Nanobody edits against a bacterial cation transport regulator

The target is a bacterial cation transport regulator, or possibly one domain of it: MPYASISELPDAVRDHVPKHAQEIYKEAFNSAWNEYADKDARRGDESREEAAHKVAWAAVKKQYRKGADGDWHAQSPSRKVRTAGRAP

The starting binder is a nanobody (VHH), numbered sequentially along its chain: QVQLQESGGGLVQAGGSLRLSCAKSGRGVIVISMGWFRQAPGKEREFVAAISWVGGRTNYADSVKGRFTILRDKGMNTAYLQMNSLEPEDTAVYYCAAAALDMDTDPIYDFWGQGTQVTVSS

Co-folded model of the target and the binder:
Amino acid sequence: MPYASISELPDAVRDHVPKHAQEIYKEAFNSAWNEYADKDARRGDESREEAAHKVAWAAVKKQYRKGADGDWHAQSPSRKVRTAGRAP
Amino acid sequence: QVQLQESGGGLVQAGGSLRLSCAKSGRGVIVISMGWFRQAPGKEREFVAAISWVGGRTNYADSVKGRFTILRDKGMNTAYLQMNSLEPEDTAVYYCAAAALDMDTDPIYDFWGQGTQVTVSS
Repeated sequence: MPYASISELPDAVRDHVPKHAQEIYKEAFNSAWNEYADKDARRGDESREEAAHKVAWAAVKKQYRKGADGDWHAQSPSRKVRTAGRAP
Repeated sequence: QVQLQESGGGLVQAGGSLRLSCAKSGRGVIVISMGWFRQAPGKEREFVAAISWVGGRTNYADSVKGRFTILRDKGMNTAYLQMNSLEPEDTAVYYCAAAALDMDTDPIYDFWGQGTQVTVSS
């Protein structure tokens, strides 16, 4: 369990991300870290840690985006619109 | 802005010890690993040691195994290189490096310090 509480998260997350999103980060990081345990024996902890941070950050960005103030805020509950003529 | 600052370099007699420190300052990146490289005059920069930030796994160049130890203080965003049994061949500029995830753009970047001189006299 690499992060027991949000107080242990990297300073960049703690300083710029709301506490609810920090909980999402922590849980996603810890889950991904555990999933990559077997790969650590052949790839080293840098690859495992990189993957876990990417998963954790992606989980936060599903619900949060960076504001003009440089901090991250909950996204509006607007739905995504997918145009049929020019699919993304 | 993100900066890495090395300290602890200097002049030491062969057989002696030094401890280098590297502190990350600035925001917006998530440290994944930190390490040390060195460059002697007329030579290519070479890997010395690295530590993964959360997992704490270490890697060393063969030329320093058993003599150098890399350590980290996660709370201070600081890595240390304990250098024992120094030899004149260890004379070099030592650079701290960090791999970090940029929260704005998502790629992993390498960040480098400006270097600190280590001179080992015989």

All structures and effects on binding are computed predictions, not measurements.

The first round makes Ile30Trp and Ile32His in CDR1. In this model, the pair appears to leave the binder much worse at binding the target. Ile30 rests against target Pro10, Val13, Tyr25 and His53, and Ile32 against target Glu49 and Glu50. The variant cannot be placed reliably, perhaps because rings fit poorly where compact, branched side chains sat. The starting design remains the incumbent, the best design so far.

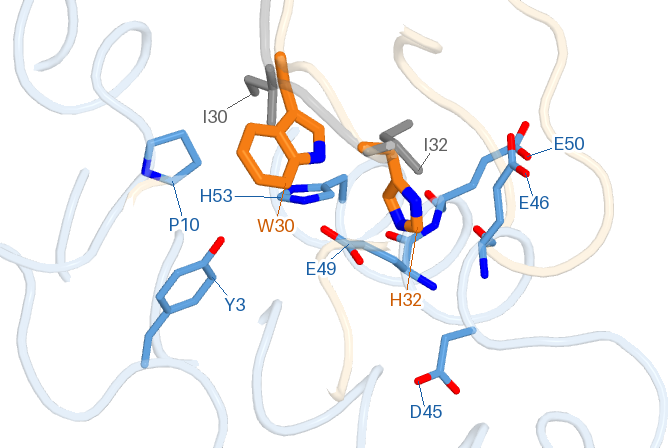
Ile30Trp and Ile32His are overlaid on the earlier pose near target Pro10, Glu49, Glu50 and His53, with old side chains gray, new ones orange and target residues blue. Throughout, dashed lines are the polar contacts of just the one model drawn; the text goes by what most predictions agree on, which may be fewer bonds.

If Gly55Arg is made in CDR2, binding is predicted to be poorer. Gly55 only grazes target Trp33, Asp45 and Glu49. Although arginine could complement those acids, no dependable pose emerges, suggesting that the loop in its present form does not readily accommodate it.

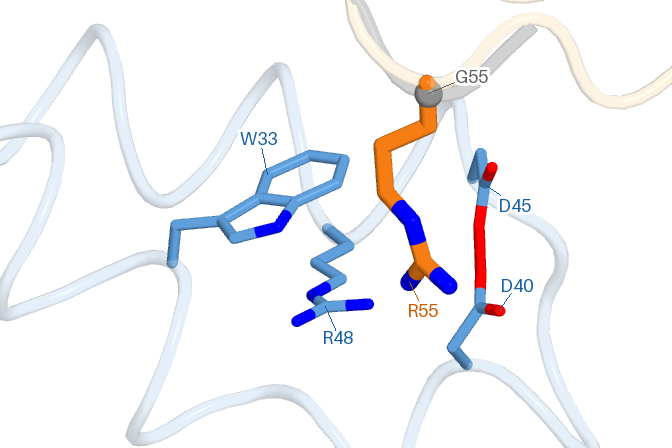
Gly55Arg is overlaid on the earlier pose near target Trp33, Asp40, Asp45 and Arg48.

For Arg57Ser in CDR2 with Asp106Asn in CDR3, the computed verdict is a large loss. Arg57 lies against target Gly44 and Asp45, while Asp106 hydrogen-bonds to target Trp57 and forms a salt bridge with target Lys61. Each edit removes a charge that complements the target, which may be why the variant's placement is uncertain.

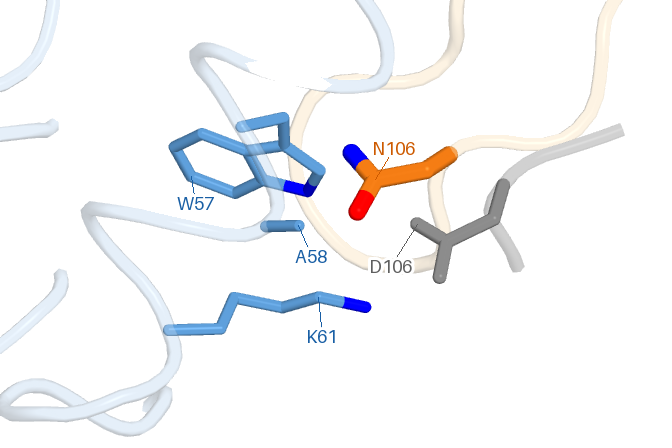
Asp106Asn is overlaid on the earlier pose near target Trp57, Ala58 and Lys61.

For predicted binding, Ile32Glu with Arg57Tyr is very harmful. No reliable pose is found, but the chemistry suggests a reason: the first edit puts an acid beside target Glu49 and Glu50, and the second withdraws a positive charge from beside target Asp45.

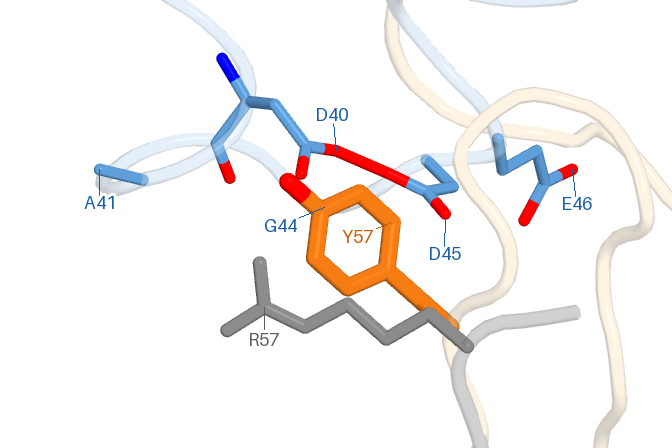
Arg57Tyr is overlaid on the earlier pose near target Gly44, Asp45 and Glu46.

Trp53Arg with Arg57Asn, both in CDR2, is a large predicted loss for binding. In the incumbent, Trp53 hydrogen-bonds to target Glu49 through its backbone. The variant has no trustworthy pose in which to check that bond. An arginine at binder position 53 seems not to compensate for the one removed at 57, though either edit could be responsible.

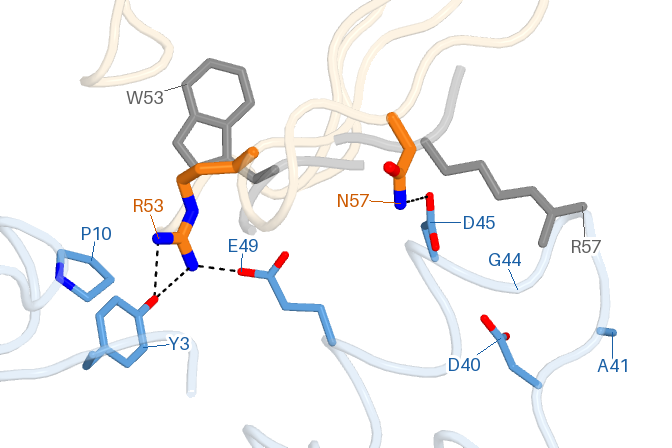
Trp53Arg and Arg57Asn are shown near target Tyr3, Pro10, Asp45 and Glu49.

The next round evaluates Val29Leu in CDR1 with Ser52Gly in CDR2, which hurts modelled binding. Leu29, like the valine before it, only skims the target at Ala12. Ser52 sits against target Asp45, whereas Gly52 just brushes target Glu49. Binder Arg27 gains a salt bridge to target Asp11, but binder Ile108 leaves target Lys54. Losing the serine's contact and loosening the loop with glycine may outweigh the gain.

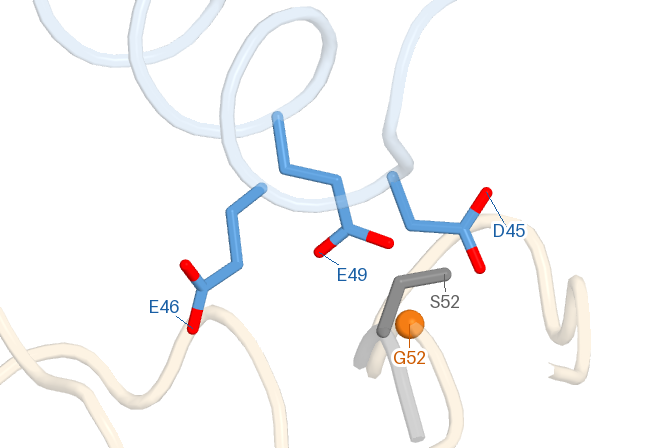
Ser52Gly is shown near target Asp45, Glu46 and Glu49.

In this model, Trp53Asp appears to leave the binder better at binding the target. The backbone bond to target Glu49 gives way to hydrogen bonds with target Tyr3 and His53. Binder Val54 and Arg57 now reach target Trp33, although Val54 loses its own backbone bond to target Glu49 and binder Asp106 its bond to target Trp57. A side chain smaller than tryptophan may let CDR2 settle more comfortably. This variant becomes the incumbent.

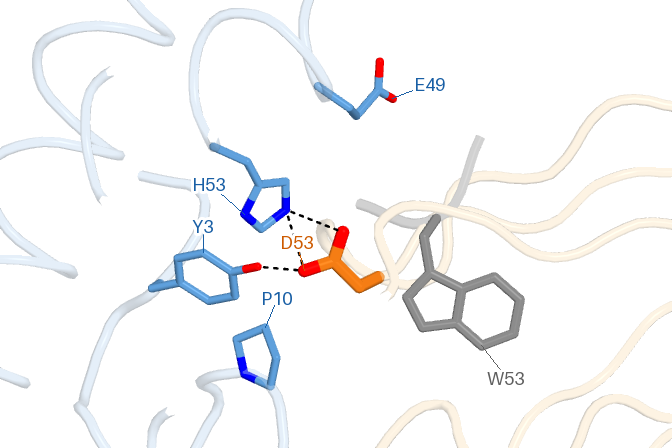
Trp53Asp is shown near target Tyr3, Pro10, Glu49 and His53.

If Val54Leu in CDR2 and Met103Trp in CDR3 are made, binding is likely to be far poorer. Leu54 keeps the valine's contacts and adds target Tyr3 and a backbone bond to target Glu49. Trp103 retains the methionine's contacts with target Ala12, Trp57 and Trp72 and also reaches target His16 and Lys61. Framework residue Asn77 of the binder loses its hydrogen bond to target Asp11, but the contacts do not explain so large a decline.

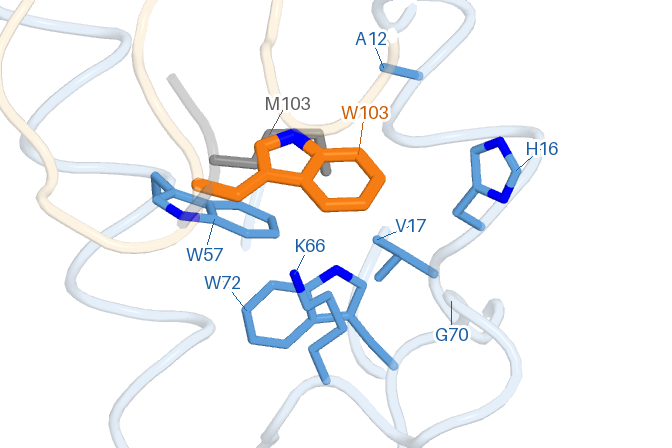
Met103Trp is shown near target Ala12, His16, Trp57 and Trp72.

For Leu101Thr with Ile108Leu, both in CDR3, the predicted verdict is a heavy loss. Leu101 covers target His53, Lys54 and Trp57, and Ile108 lies on target Glu50 and Lys54. The variant's position is unresolved. Threonine is shorter and more polar, and leucine branches differently from isoleucine, so either could spoil the fit along this target helix.

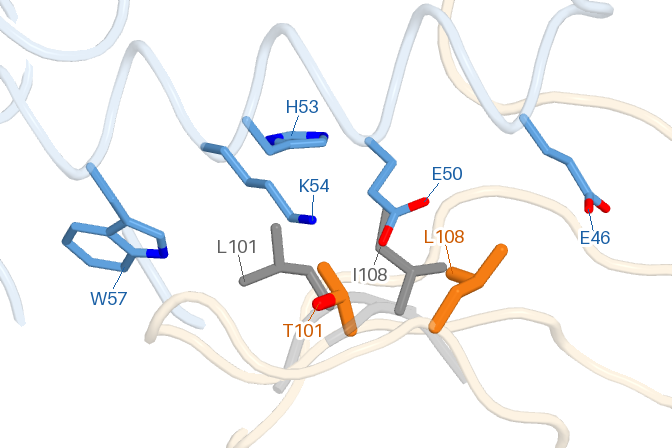
Leu101Thr and Ile108Leu are shown near target Glu50, His53, Lys54 and Trp57.

For computed binding, Asp53Gly with Asp106Glu is about inconsequential, and the incumbent stays. Gly53 gives up the hydrogen bonds to target Tyr3 and His53, but it and binder Val54 form backbone bonds to target Glu49, while binder Arg57 loses a salt bridge to that residue. Glu106 preserves the salt bridge to target Lys61. The Asp53 bonds therefore seem replaceable, although opposing effects of the two edits could be cancelling.

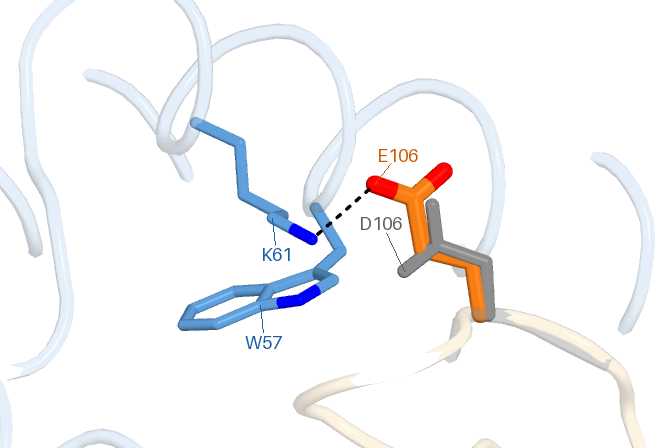
Asp106Glu is shown near target Trp57 and Lys61.

Ile30Tyr in CDR1 with Asp104Tyr in CDR3 is a major predicted loss for binding. In the incumbent, Ile30 nestles among target Pro10, Val13, Tyr25 and Trp57, and Asp104 makes a backbone bond to target Lys61 and a salt bridge to target Lys66. No convincing pose results. Crowding at the first site and loss of charge at the second are both plausible causes.

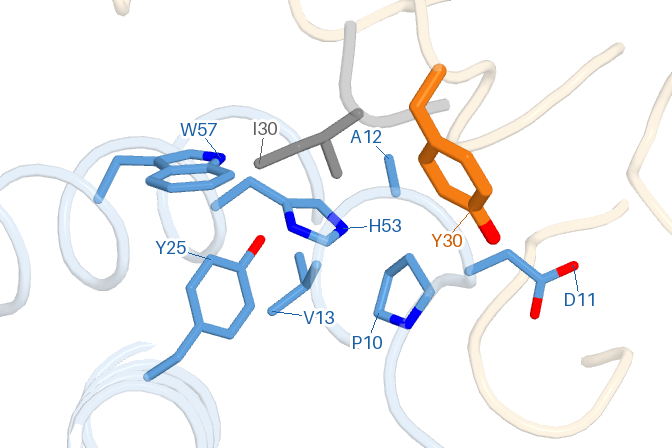
Ile30Tyr is shown near target Pro10, Val13, Tyr25 and Trp57.

Binding is next evaluated for Val54Phe with Gly55Arg, which helps in the prediction. Phe54 keeps the valine's contacts with target Pro2, Phe29, Trp33 and Glu49 and adds target Tyr3, so its ring plausibly suits this aromatic patch. Arg55 lies on target Met1 and hydrogen-bonds to its backbone, where glycine had no stable contact. Some contacts lapse, including the bond from binder Asp53 to target Tyr3. Since Gly55Arg alone was unfavorable in the starting design, its effect may depend on its neighbours. Both edits enter the incumbent.

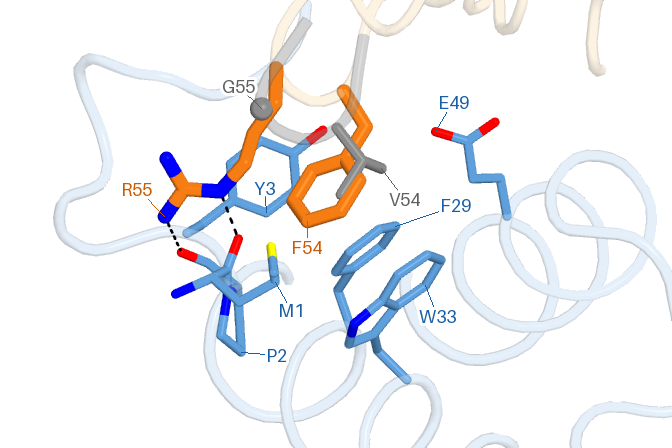
Val54Phe and Gly55Arg are shown near target Met1, Pro2, Tyr3, Phe29 and Trp33.

In this model, Val29Phe in CDR1 with Ala99Lys in CDR3 appears to leave the binder far worse at binding the target. Ala99 grazes target Glu50, but Lys99 finds no lasting partner despite its opposite charge. The pose shifts, leaving Phe29 faintly touching target Lys66, whereas the valine skimmed target Ala12. Binder Ile30 moves from target Pro10 and Tyr25 to Ala12 and His16, and binder Ile32 leaves target Glu50. This displacement of CDR1 probably contributes to the loss.

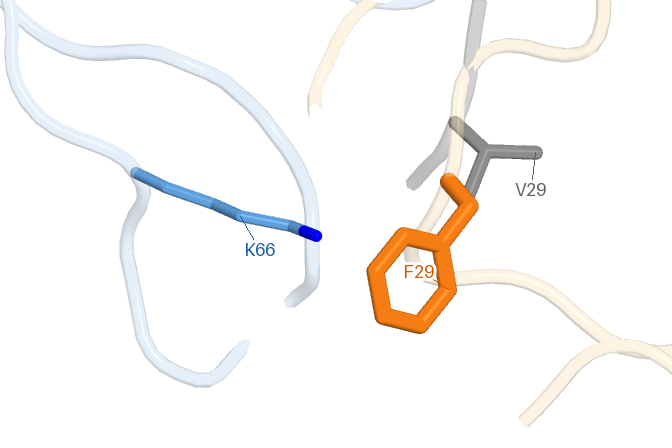
Val29Phe is shown near target Lys66, with the old binder overlaid on the new pose.

If Phe54Met and Leu101His are made, binding is expected to be much poorer. Met54 touches the same target residues as the phenylalanine and adds a backbone bond to target Glu49. His101 stays on target Lys54 and Trp57 but loses target His53. Weaker nonpolar packing at binder position 101 is one explanation, and loss of the ring at 54 is another.

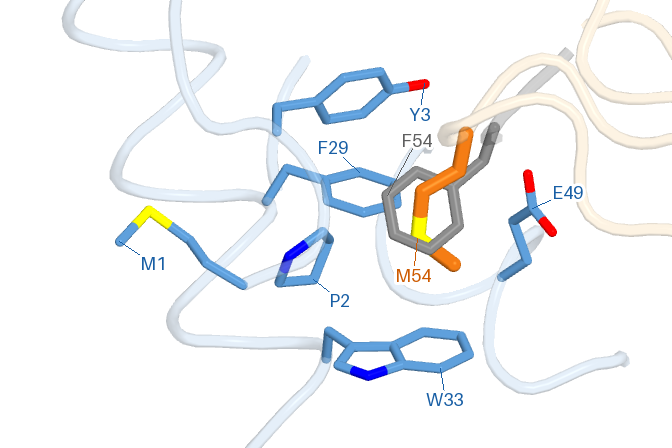
Phe54Met is shown near target Pro2, Tyr3, Phe29, Trp33 and Glu49.

For Val29Phe with Asp53His, the computed verdict is a gain. Phe29 only skims target Ala12, as the valine did. Asp53 by now rests just on target Pro10, whereas binder His53 packs against target Tyr3, Leu9 and Pro10 and hydrogen-bonds to Tyr3. Binder Phe54 also reaches target Met1. The contacts point toward the histidine, a modest ring able both to pack and to hydrogen-bond, but its effect is not isolated. Both edits are carried forward.

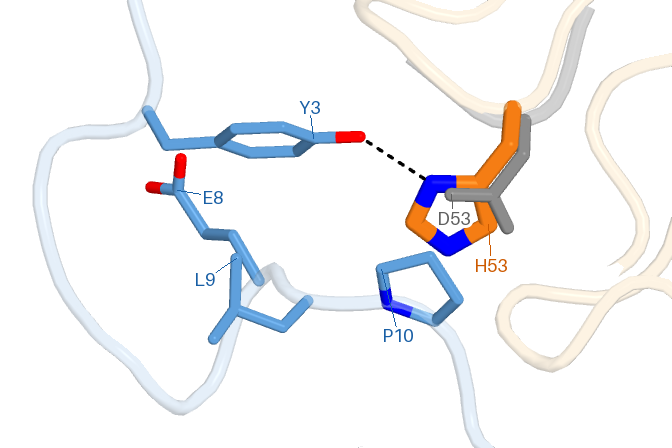
Asp53His is shown near target Tyr3, Glu8, Leu9 and Pro10.

For predicted binding, Ala99Lys with Pro107Ser in CDR3 is severely harmful. Neither new residue holds a contact with the target, and the old ones offered only the light touch of Ala99 on target Glu50. Elsewhere, binder Ile30 loses target Tyr25, Ile32 loses target Glu50, and binder His53 no longer packs against target Tyr3. The CDR1 changes echo the earlier Ala99Lys variant, suggesting that the lysine disturbs the interface indirectly.

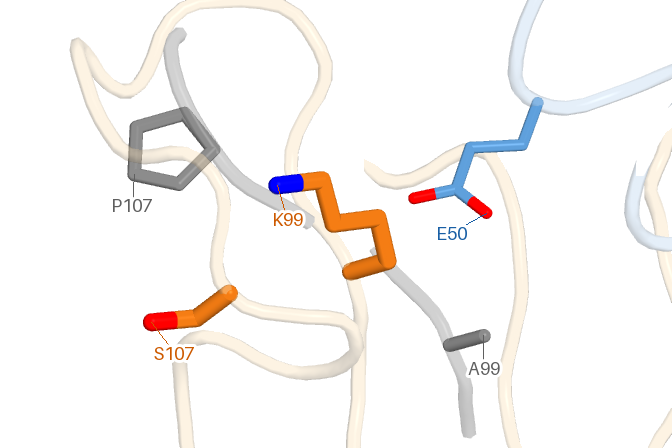
Ala99Lys and Pro107Ser are shown near target Glu50.

Arg55Ile with Leu101Tyr is a large modelled loss for binding. The edits replace the residue lying on target Met1 and the one covering target His53, Lys54 and Trp57, and the variant cannot be positioned with confidence. Tyrosine may be too bulky for the leucine's site, though losing the arginine could also matter.

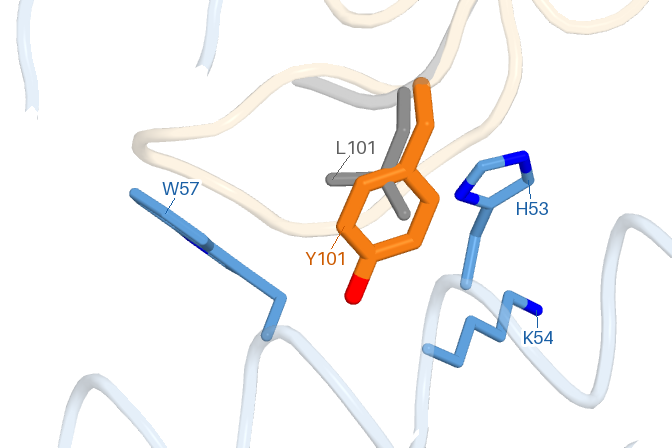
Leu101Tyr is shown near target His53, Lys54 and Trp57.

Another round evaluates Ile32Tyr with Leu101Asn, which badly hurts predicted binding. In the incumbent, Ile32 lies against target Glu50 and His53, and Leu101 shares the latter contact. No reliable pose is obtained. A larger ring on one side and a polar amide on the other probably make poor substitutes for aliphatic packing around that target histidine.

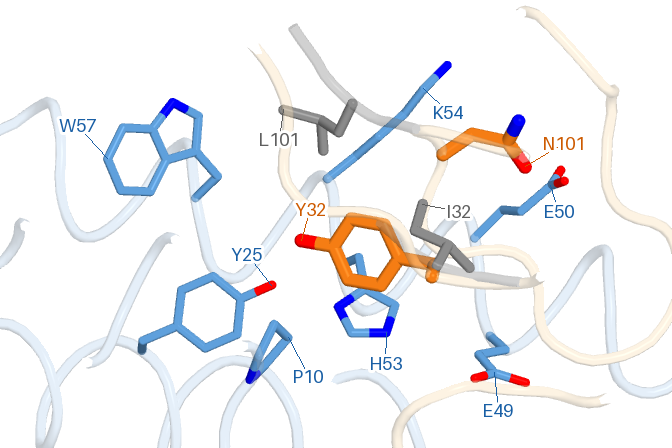
Ile32Tyr and Leu101Asn are overlaid on the earlier pose near target Glu50, His53, Lys54 and Trp57.

In this model, Met103Glu appears to leave the binder much worse at binding the target. Glu103 keeps the backbone bonds to target Trp57 and Lys61 and still touches Trp57, but loses target Ala12 and Trp72. Binder Ile30 also slips off target Tyr25, and Phe54 off target Met1. With only one edit involved, the likely cause is a charged group replacing methionine in a nonpolar site.

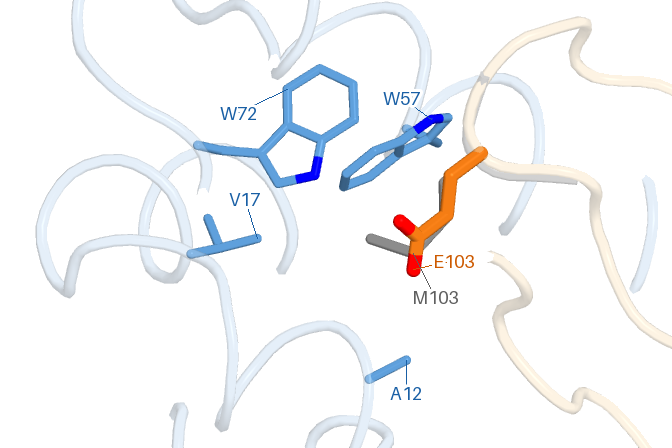
Met103Glu is shown near target Ala12, Val17, Trp57 and Trp72.

The best design overall carries Val29Phe, Trp53His, Val54Phe and Gly55Arg, has a confidently modelled interface, and is predicted to bind far better than the start: QVQLQESGGGLVQAGGSLRLSCAKSGRGFIVISMGWFRQAPGKEREFVAAISHFRGRTNYADSVKGRFTILRDKGMNTAYLQMNSLEPEDTAVYYCAAAALDMDTDPIYDFWGQGTQVTVSS

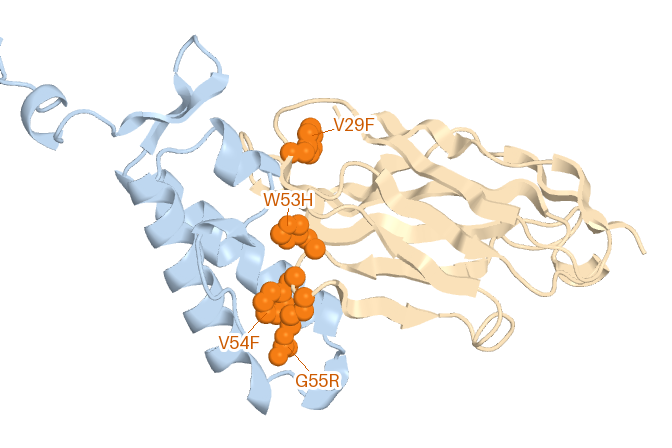
The final complex is shown with the target pale blue, the binder pale orange and the side chains that differ from the start as orange spheres.

Against this target, the predictions favor a nonpolar core of binder Ile30, Ile32, Leu101 and Met103, with Ile108 alongside. These cover target Pro10, Ala12, Val13, Tyr25 and Trp72 and the helical face from Glu50 to Trp57. Every variant that changes one of them fares far worse, although only Met103Glu is tested alone. Aliphatic side chains of the original size look safest, and rings or polar groups are best avoided.

CDR2 offers the most room for predicted improvement. The favored combination is histidine at binder position 53 against target Tyr3, Leu9 and Pro10, phenylalanine at 54 against target Tyr3, Phe29 and Trp33, and arginine at 55 on target Met1, the last supported only with these kinds of changes beside it. Binder Phe29 makes little contact, and its value is unclear.

Around this core, the predictions favor complementary polar groups: binder Arg57 facing target Asp45 and Glu49, Ser52 bonding to target Glu49, Asn77 to target Asp11, and acids at binder positions 104 and 106 facing target Lys66 and Lys61, respectively. They argue against removing those charges, placing an acid in the core or putting lysine at binder position 99, and they show that extra contacts alone do not ensure better modelled binding.